Q: The target is a Streptomyces ribbon-helix-helix protein containing a CopG domain.

Target sequence: MTAEFHMKLDEGMLGYFREIADEMAGRFGISRAEAVARVSERYGGTEISPYPDLMCHELPEFWAYGLYYYPDDAGRLPTGDADAGVDLARLRIRPRPPEDSPVWTLRGDLRGGGEA

Starting minibinder: MMKVKVRLDRDLQIIHLSVEVNGKRYNFMMRAQGYTERRAREDAEAIMELIKRRDPSVDAKEVFERVLEELRRFVEENQ

In silico complex, binder last:
Amino acid sequence: MTAEFHMKLDEGMLGYFREIADEMAGRFGISRAEAVARVSERYGGTEISPYPDLMCHELPEFWAYGLYYYPDDAGRLPTGDADAGVDLARLRIRPRPPEDSPVWTLRGDLRGGGEA
Amino acid sequence: MMKVKVRLDRDLQIIHLSVEVNGKRYNFMMRAQGYTERRAREDAEAIMELIKRRDPSVDAKEVFERVLEELRRFVEENQ
């Protein structure tokens, strides 16, 4: 069975990364399969500490923003608690992971991503 | 004996911090944007507590001080 995310995660951190993926899907209107792929594309191979990792001190939306958008010219991203005047309309969206990338671990569910 | 390293991922705007102590390695990710002296102290305390929970034999004060030292360097270098 292929792991859902490309990081070694205990049960608690798996739940947290699922929350991040769910936030991406709901906030940015992408499929959960695409959200999971985007998480793995950037965090793949990263050693994640056992739950609760320090990253859990942020709301999932913080991580979701950085996984979807590139930072602006000043290195800023939307955070939710620090409105540094980031204009979402100016942010570049990170490209969708290539269809042949192994990060698409929910490929049986790609109909949502491919149909959009 | 104790190794603490800090790295900035500019693409994701994430601070990666690792602590190696007593043959174990702990990795943490923190928001880089808006990182302040106050955040560095709060994170160092949280990291100390997380590591102490996993390995009660660590010198908690040393963990805190070494982590805080490296995070402060990051704050100074990135202002």
């Amino acid at each position: 069975m292929t792991a859902e995310f490309h990081m070694k995660l205990d049960e608690g951190m798996l739940g947290y990364f699922r929350e991040i993926a769910d936030e991406m899907a709901g906030r940015f209107g992408i499929s959960r399969a695409e959200a999971v792929a985007r998480v793995s594309e950037r965090y793949g191979g990263t050693e994640i500490s056992p739950y609760p990792d320090l990253m859990c001190h942020e709301l999932p939306e913080f991580w979701a923003y950085g996984l979807y958008y590139y930072p602006d010219d000043a290195g800023r991203l939307p955070t939710g608690d620090a409105d540094a005047g980031v204009d979402l309309a100016r942010l570049r969206i990170r490209p969708r992971p290539p269809e042949d990338s192994p990060v698409w671990t929910l490929r049986g569910d790609l109909r949502g991503g491919g149909e959009a | 004996m104790m190794k603490v390293k800090v790295r900035l991922d500019r693409d994701l705007q994430i601070i990666h911090l690792s602590v190696e102590v007593n043959g174990k390695r702990y990795n943490f990710m923190m928001r880089a944007q808006g990182y302040t002296e106050r955040r560095a102290r709060e994170d160092a305390e949280a990291i100390m507590e997380l590591i102490k929970r996993r390995d009660p034999s660590v010198d908690a004060k040393e963990v805190f001080e070494r982590v805080l030292e490296e995070l402060r360097r990051f704050v100074e270098e990135n202002q």

A: All structures and binding effects discussed here are computed, not measured.

Q: What does I14→V, in the binder's second strand, do?

A: The mutant is expected to bind about as well, so the starting design stays. Valine, one carbon smaller, still rests against target W63 but no longer reaches target Y43, a contact that seems dispensable at this position.

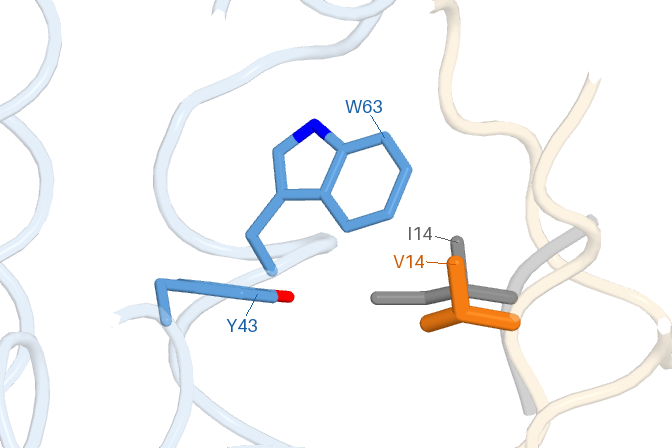
I14→V beside target Y43 and W63, with the old side chain gray, the new one orange and target residues blue. Throughout, dashed lines are the polar contacts of just the one model drawn; the discussion ignores those that don't recur across predictions.

Q: And I14→V/H16→E/M29→Q, across the second and third strands?

A: This is expected to be a stronger binder and becomes the best design so far. Methionine 29 lay against target Y43 and M55; glutamine touches Y43 and W63, and its polar amide hydrogen-bonds to Y43. Valine again meets target W63, while neither residue at 16 makes a steady contact. The hydrogen bond may help, but its effect is not isolated.

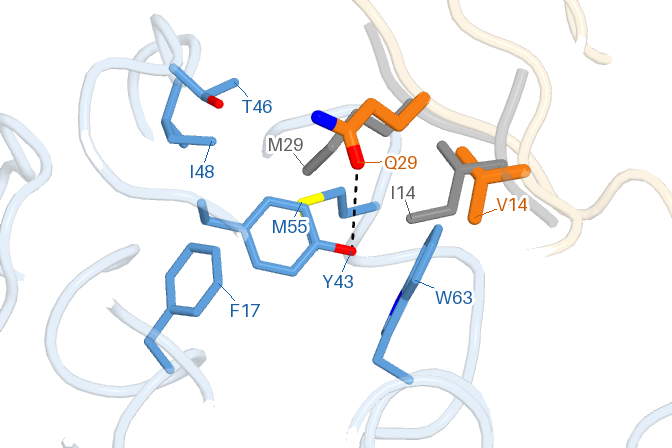
M29→Q/I14→V near target Y43, M55 and W63.

Q: From there, what about D11→E/R31→G, in a loop and the third strand?

A: A much weaker binder is expected, and neither is kept. Arginine 31 lay against target F62 and formed salt bridges with E58 and D81; glycine has no side chain to fill that site. Glutamate 11 keeps the backbone hydrogen bond to target R94 and touches Y70, but loses the R94 salt bridge. Either substitution could be costly.

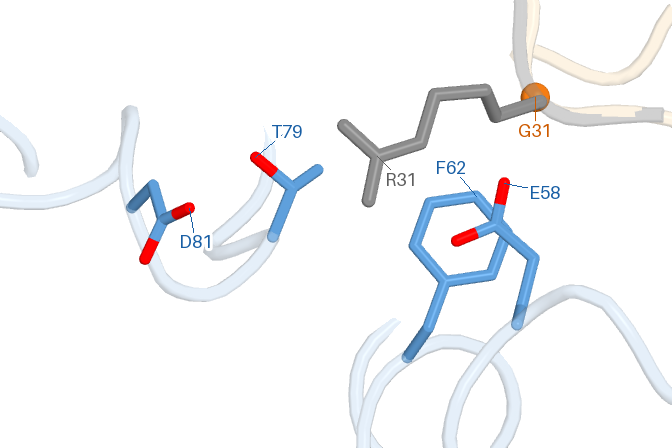
R31→G with target E58, F62, T79 and D81.

Q: How does the loop substitution L12→F fare?

A: It is expected to make a stronger binder and is carried forward. Leucine touched target R42, whereas phenylalanine touches both R42 and R94, plausibly because a broad ring suits the flat ends of arginines. Binder D9 also gains a salt bridge to target R42.

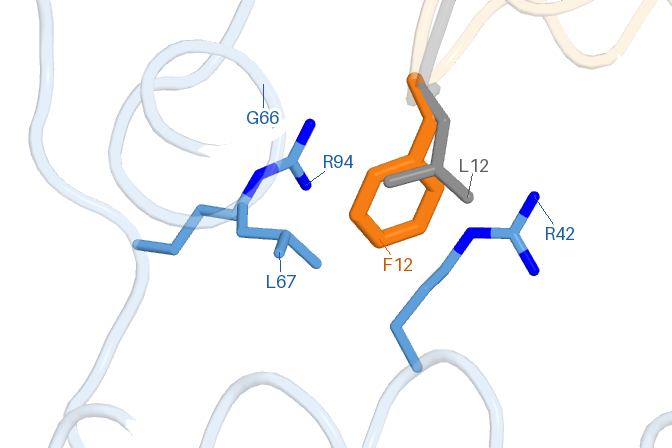
L12→F among target R42, G66, L67 and R94.

Q: What follows from F12→Q/R31→T?

A: The mutant is expected to be a far weaker binder and is set aside. Glutamine keeps target R42 but loses R94. Threonine still touches target F62 but, short and uncharged, cannot form the salt bridges to E58 and D81. Both losses may contribute.

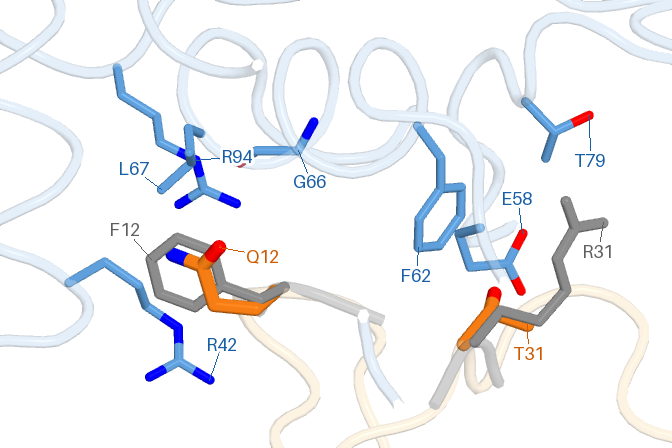
F12→Q/R31→T with target R42, E58, F62 and R94.

Q: And R31→K alone?

A: It is expected to be a much weaker binder, so arginine stays. The contacts do not explain this: lysine retains the salt bridges to target E58 and D81, still meets F62, and adds T79. Perhaps the site needs arginine's flat, hydrogen-bonding guanidinium group as well as its charge.

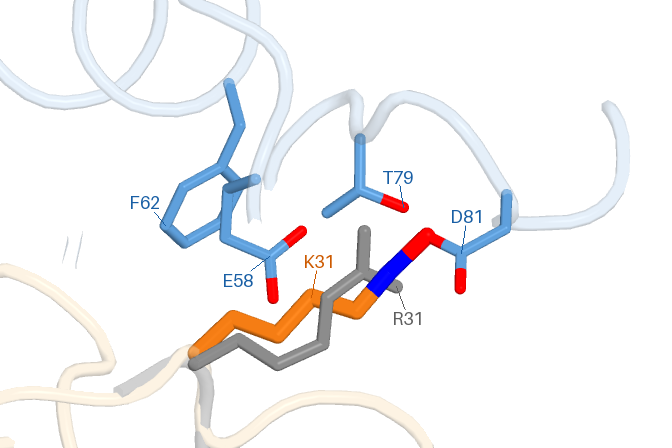
R31→K beside target E58, F62, T79 and D81.

Q: What about Y35→K/R54→Q, in a loop and the first helix?

A: The pair is expected to give a stronger binder, now the best design so far. Position 35 has no steady target contact before or after, and glutamine 54 rests on target P50 as arginine did. Elsewhere, binder F12 gains target L67 and binder Q29 gains target M55. The benefit may be indirect, and neither substitution can take sole credit.

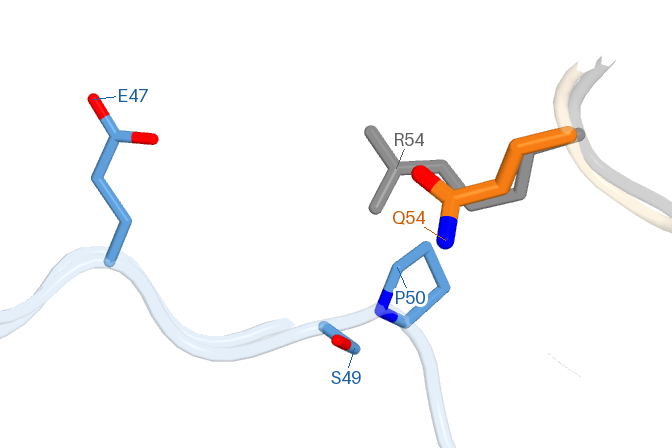
R54→Q near target E47, S49 and P50.

Q: What happens with F12→I/Q13→I/Q54→Y, spanning loop, strand and helix?

A: A far weaker binder is expected, and none is retained. The original residues touched target R42, L67 and R94 from position 12, L77 from 13, and P50 from 54. The mutant cannot be placed reliably on the target, so there are no new contacts to interpret.

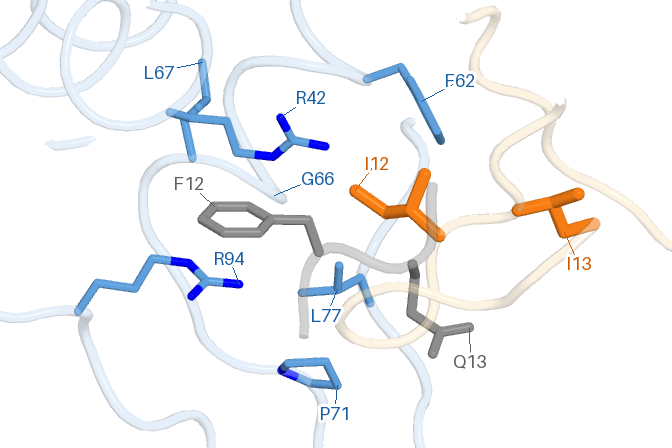
F12→I/Q13→I laid onto the earlier design's pose, near target R42, L67, L77 and R94.

Q: And the loop substitutions F12→L/Q33→N/T36→S?

A: This mutant is expected to be a weaker binder and is dropped. Leucine keeps only target R42. Glutamine 33 lay along target R76, L77 and T79, hydrogen-bonding to the L77 backbone; the shorter asparagine bonds to the G75 backbone instead and loses that packing. Position 36 has no steady contact either way, so reduced reach at 12 and 33 is a plausible cause.

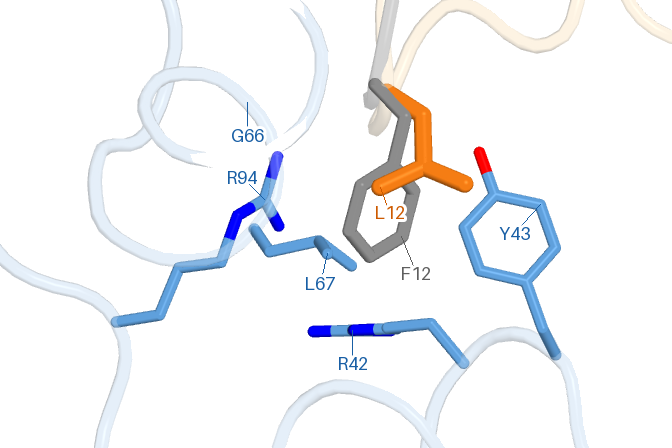
F12→L with target R42, Y43, L67 and R94.

Q: What does R31→H do?

A: It is expected to yield a much weaker binder, and arginine remains. Histidine still touches target E58 and F62, but the salt bridges to E58 and D81 vanish. Shorter and mostly neutral, it probably supplies neither arginine's geometry nor its charge.

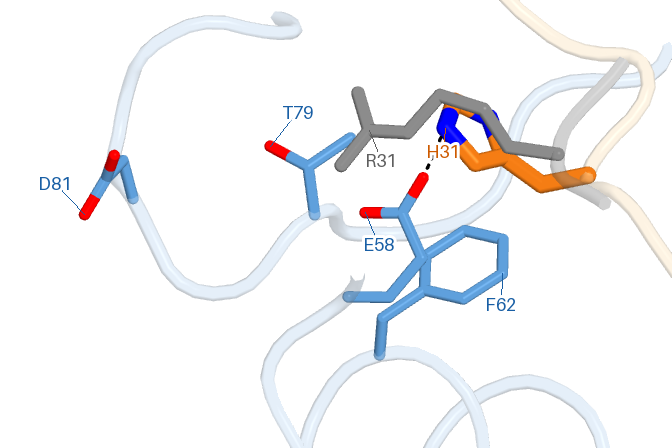
R31→H near target E58, F62, T79 and D81.

Q: How about D9→Y/F12→V/E16→K, in the first two strands and their connecting loop?

A: The result is expected to be a far weaker binder and is not kept. In the best design so far, binder D9 and E16 both form salt bridges with target R42; neither replacement holds a steady contact. Valine trades the phenylalanine's partners for target P71, and binder D11 lets go of target R94. Removing acids and a ring together probably undoes the fit to this basic patch.

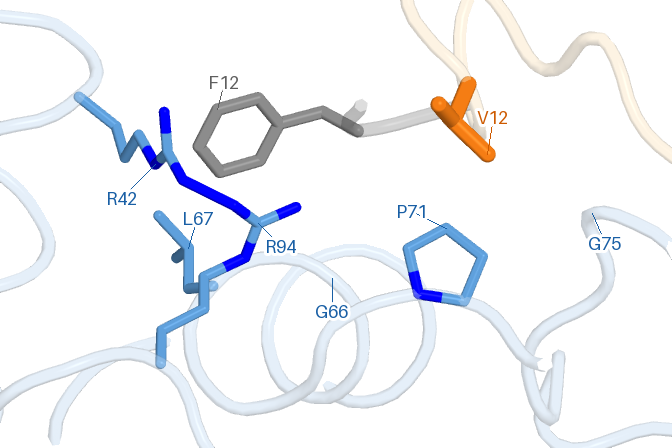
F12→V among target R42, L67, P71 and R94.

Q: And V14→K?

A: A weaker binder is expected, so valine stays. Lysine keeps target W63 and adds F62, so lost contact is not the explanation. Sheltering a charge from water beside these aromatic rings may cost more than it returns.

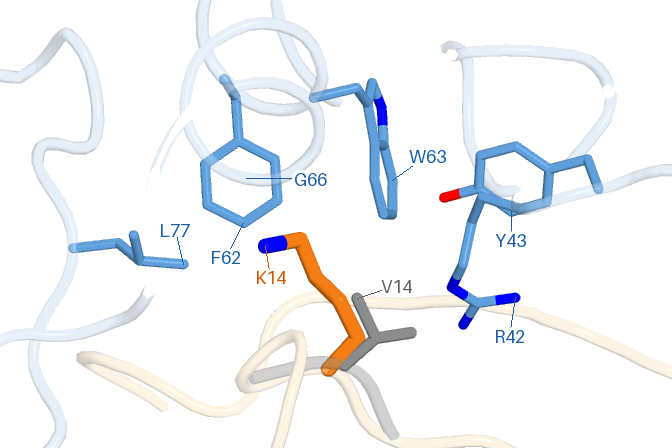
V14→K near target Y43, F62 and W63.

Q: What comes of Q33→P?

A: That is expected to be a weaker binder, and glutamine is retained. Proline touches target F62 but gives up R76, L77 and T79, and its side chain cannot hydrogen-bond. Binder R31 also loses its salt bridge to target D81, suggesting that this loop helps position the arginine.

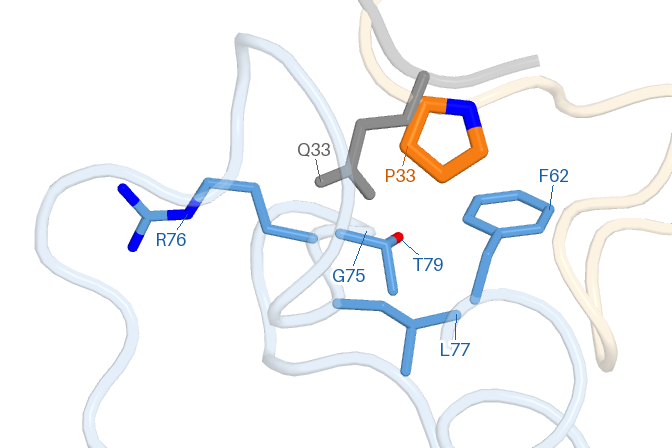
Q33→P with target F62, R76, L77 and T79.

Q: What about R10→A, in the loop after the first strand?

A: It is expected to be an equally strong binder, more or less, so the best design so far stands. Both side chains only graze target P71, which suggests this position contributes little.

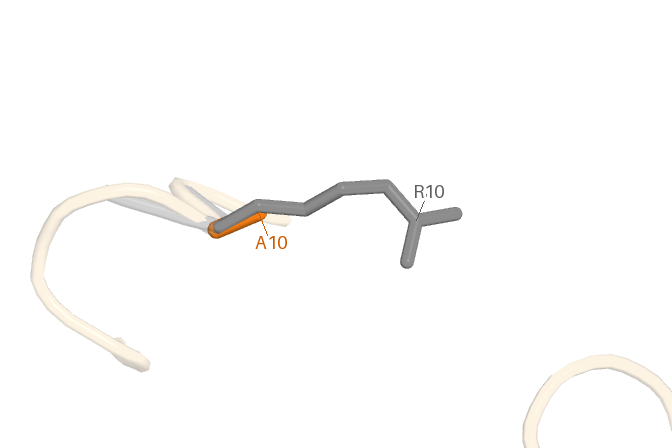
R10→A, with no target residue close enough to draw.

Q: And D11→E/F28→M, in that loop and the third strand?

A: Together they are expected to make a much weaker binder, and both are discarded. Glutamate preserves the bonds to target R94, and methionine meets target L54 as phenylalanine did. Binder F12 loses target L67, but other contacts appear, so the size of the drop is unexplained.

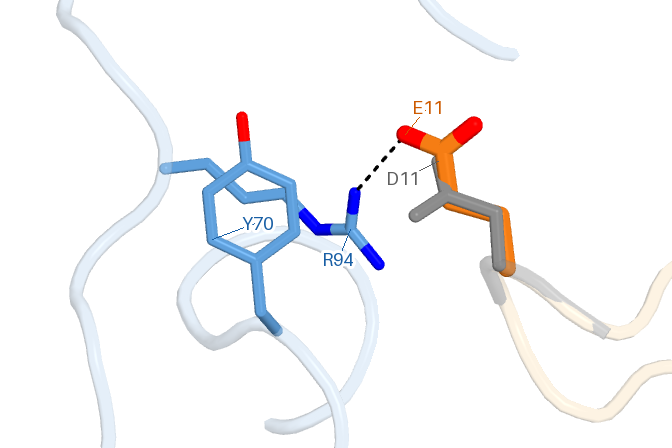
D11→E beside target Y70 and R94.

Q: How does D9→L/M30→V, in the first and third strands, turn out?

A: It is expected to be a weaker binder and is not adopted. Leucine merely brushes target R42, where aspartate formed a salt bridge. Valine keeps methionine's contact with target L54, while binder F12 loses target L67. The missing charge may matter, though the substitutions are not separated.

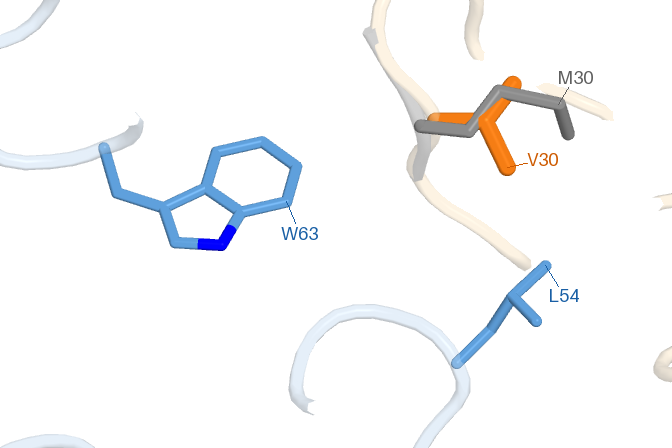
M30→V near target L54 and W63.

Q: Which design is best overall?

A: The one carrying L12→F/I14→V/H16→E/M29→Q/Y35→K/R54→Q. It is expected to be a much stronger binder than the start, and its interface is predicted with confidence.

Its sequence: MMKVKVRLDRDFQVIELSVEVNGKRYNFQMRAQGKTERRAREDAEAIMELIKRQDPSVDAKEVFERVLEELRRFVEENQ

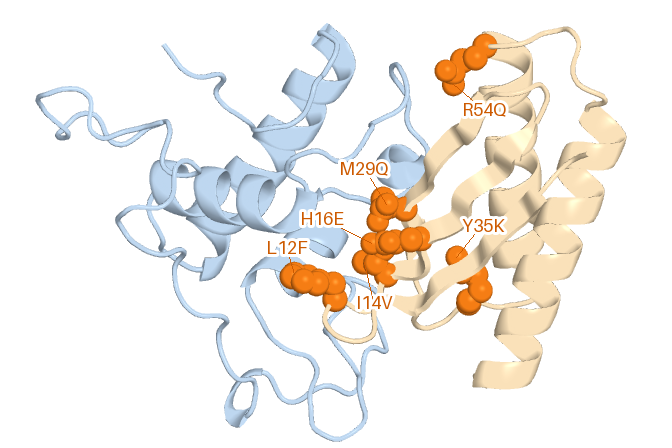
The whole final complex, with the target pale blue, the binder pale orange and side chains that differ from the start as orange spheres.

Q: What does this target want from a binder?

A: Most clearly, the predictions favor arginine at binder position 31, against target E58, F62 and D81, and phenylalanine at 12, against target R42, L67 and R94. Glutamine suits 33, where it reaches the target's L77 backbone, and valine or isoleucine suits 14, beside target W63.

Combined substitutions lend less certain support to acids at 9 and 16 facing target R42, aspartate at 11 facing target R94, and glutamine at 29 beside target Y43. Hydrophobic binder residues F28, M30, I47 and L50 cover target L54.

The predictions argue against replacing binder R31, even with lysine, and against shrinking the side chain at 12, putting lysine at 14 or proline at 33, or stripping away the acids that face the target's arginines.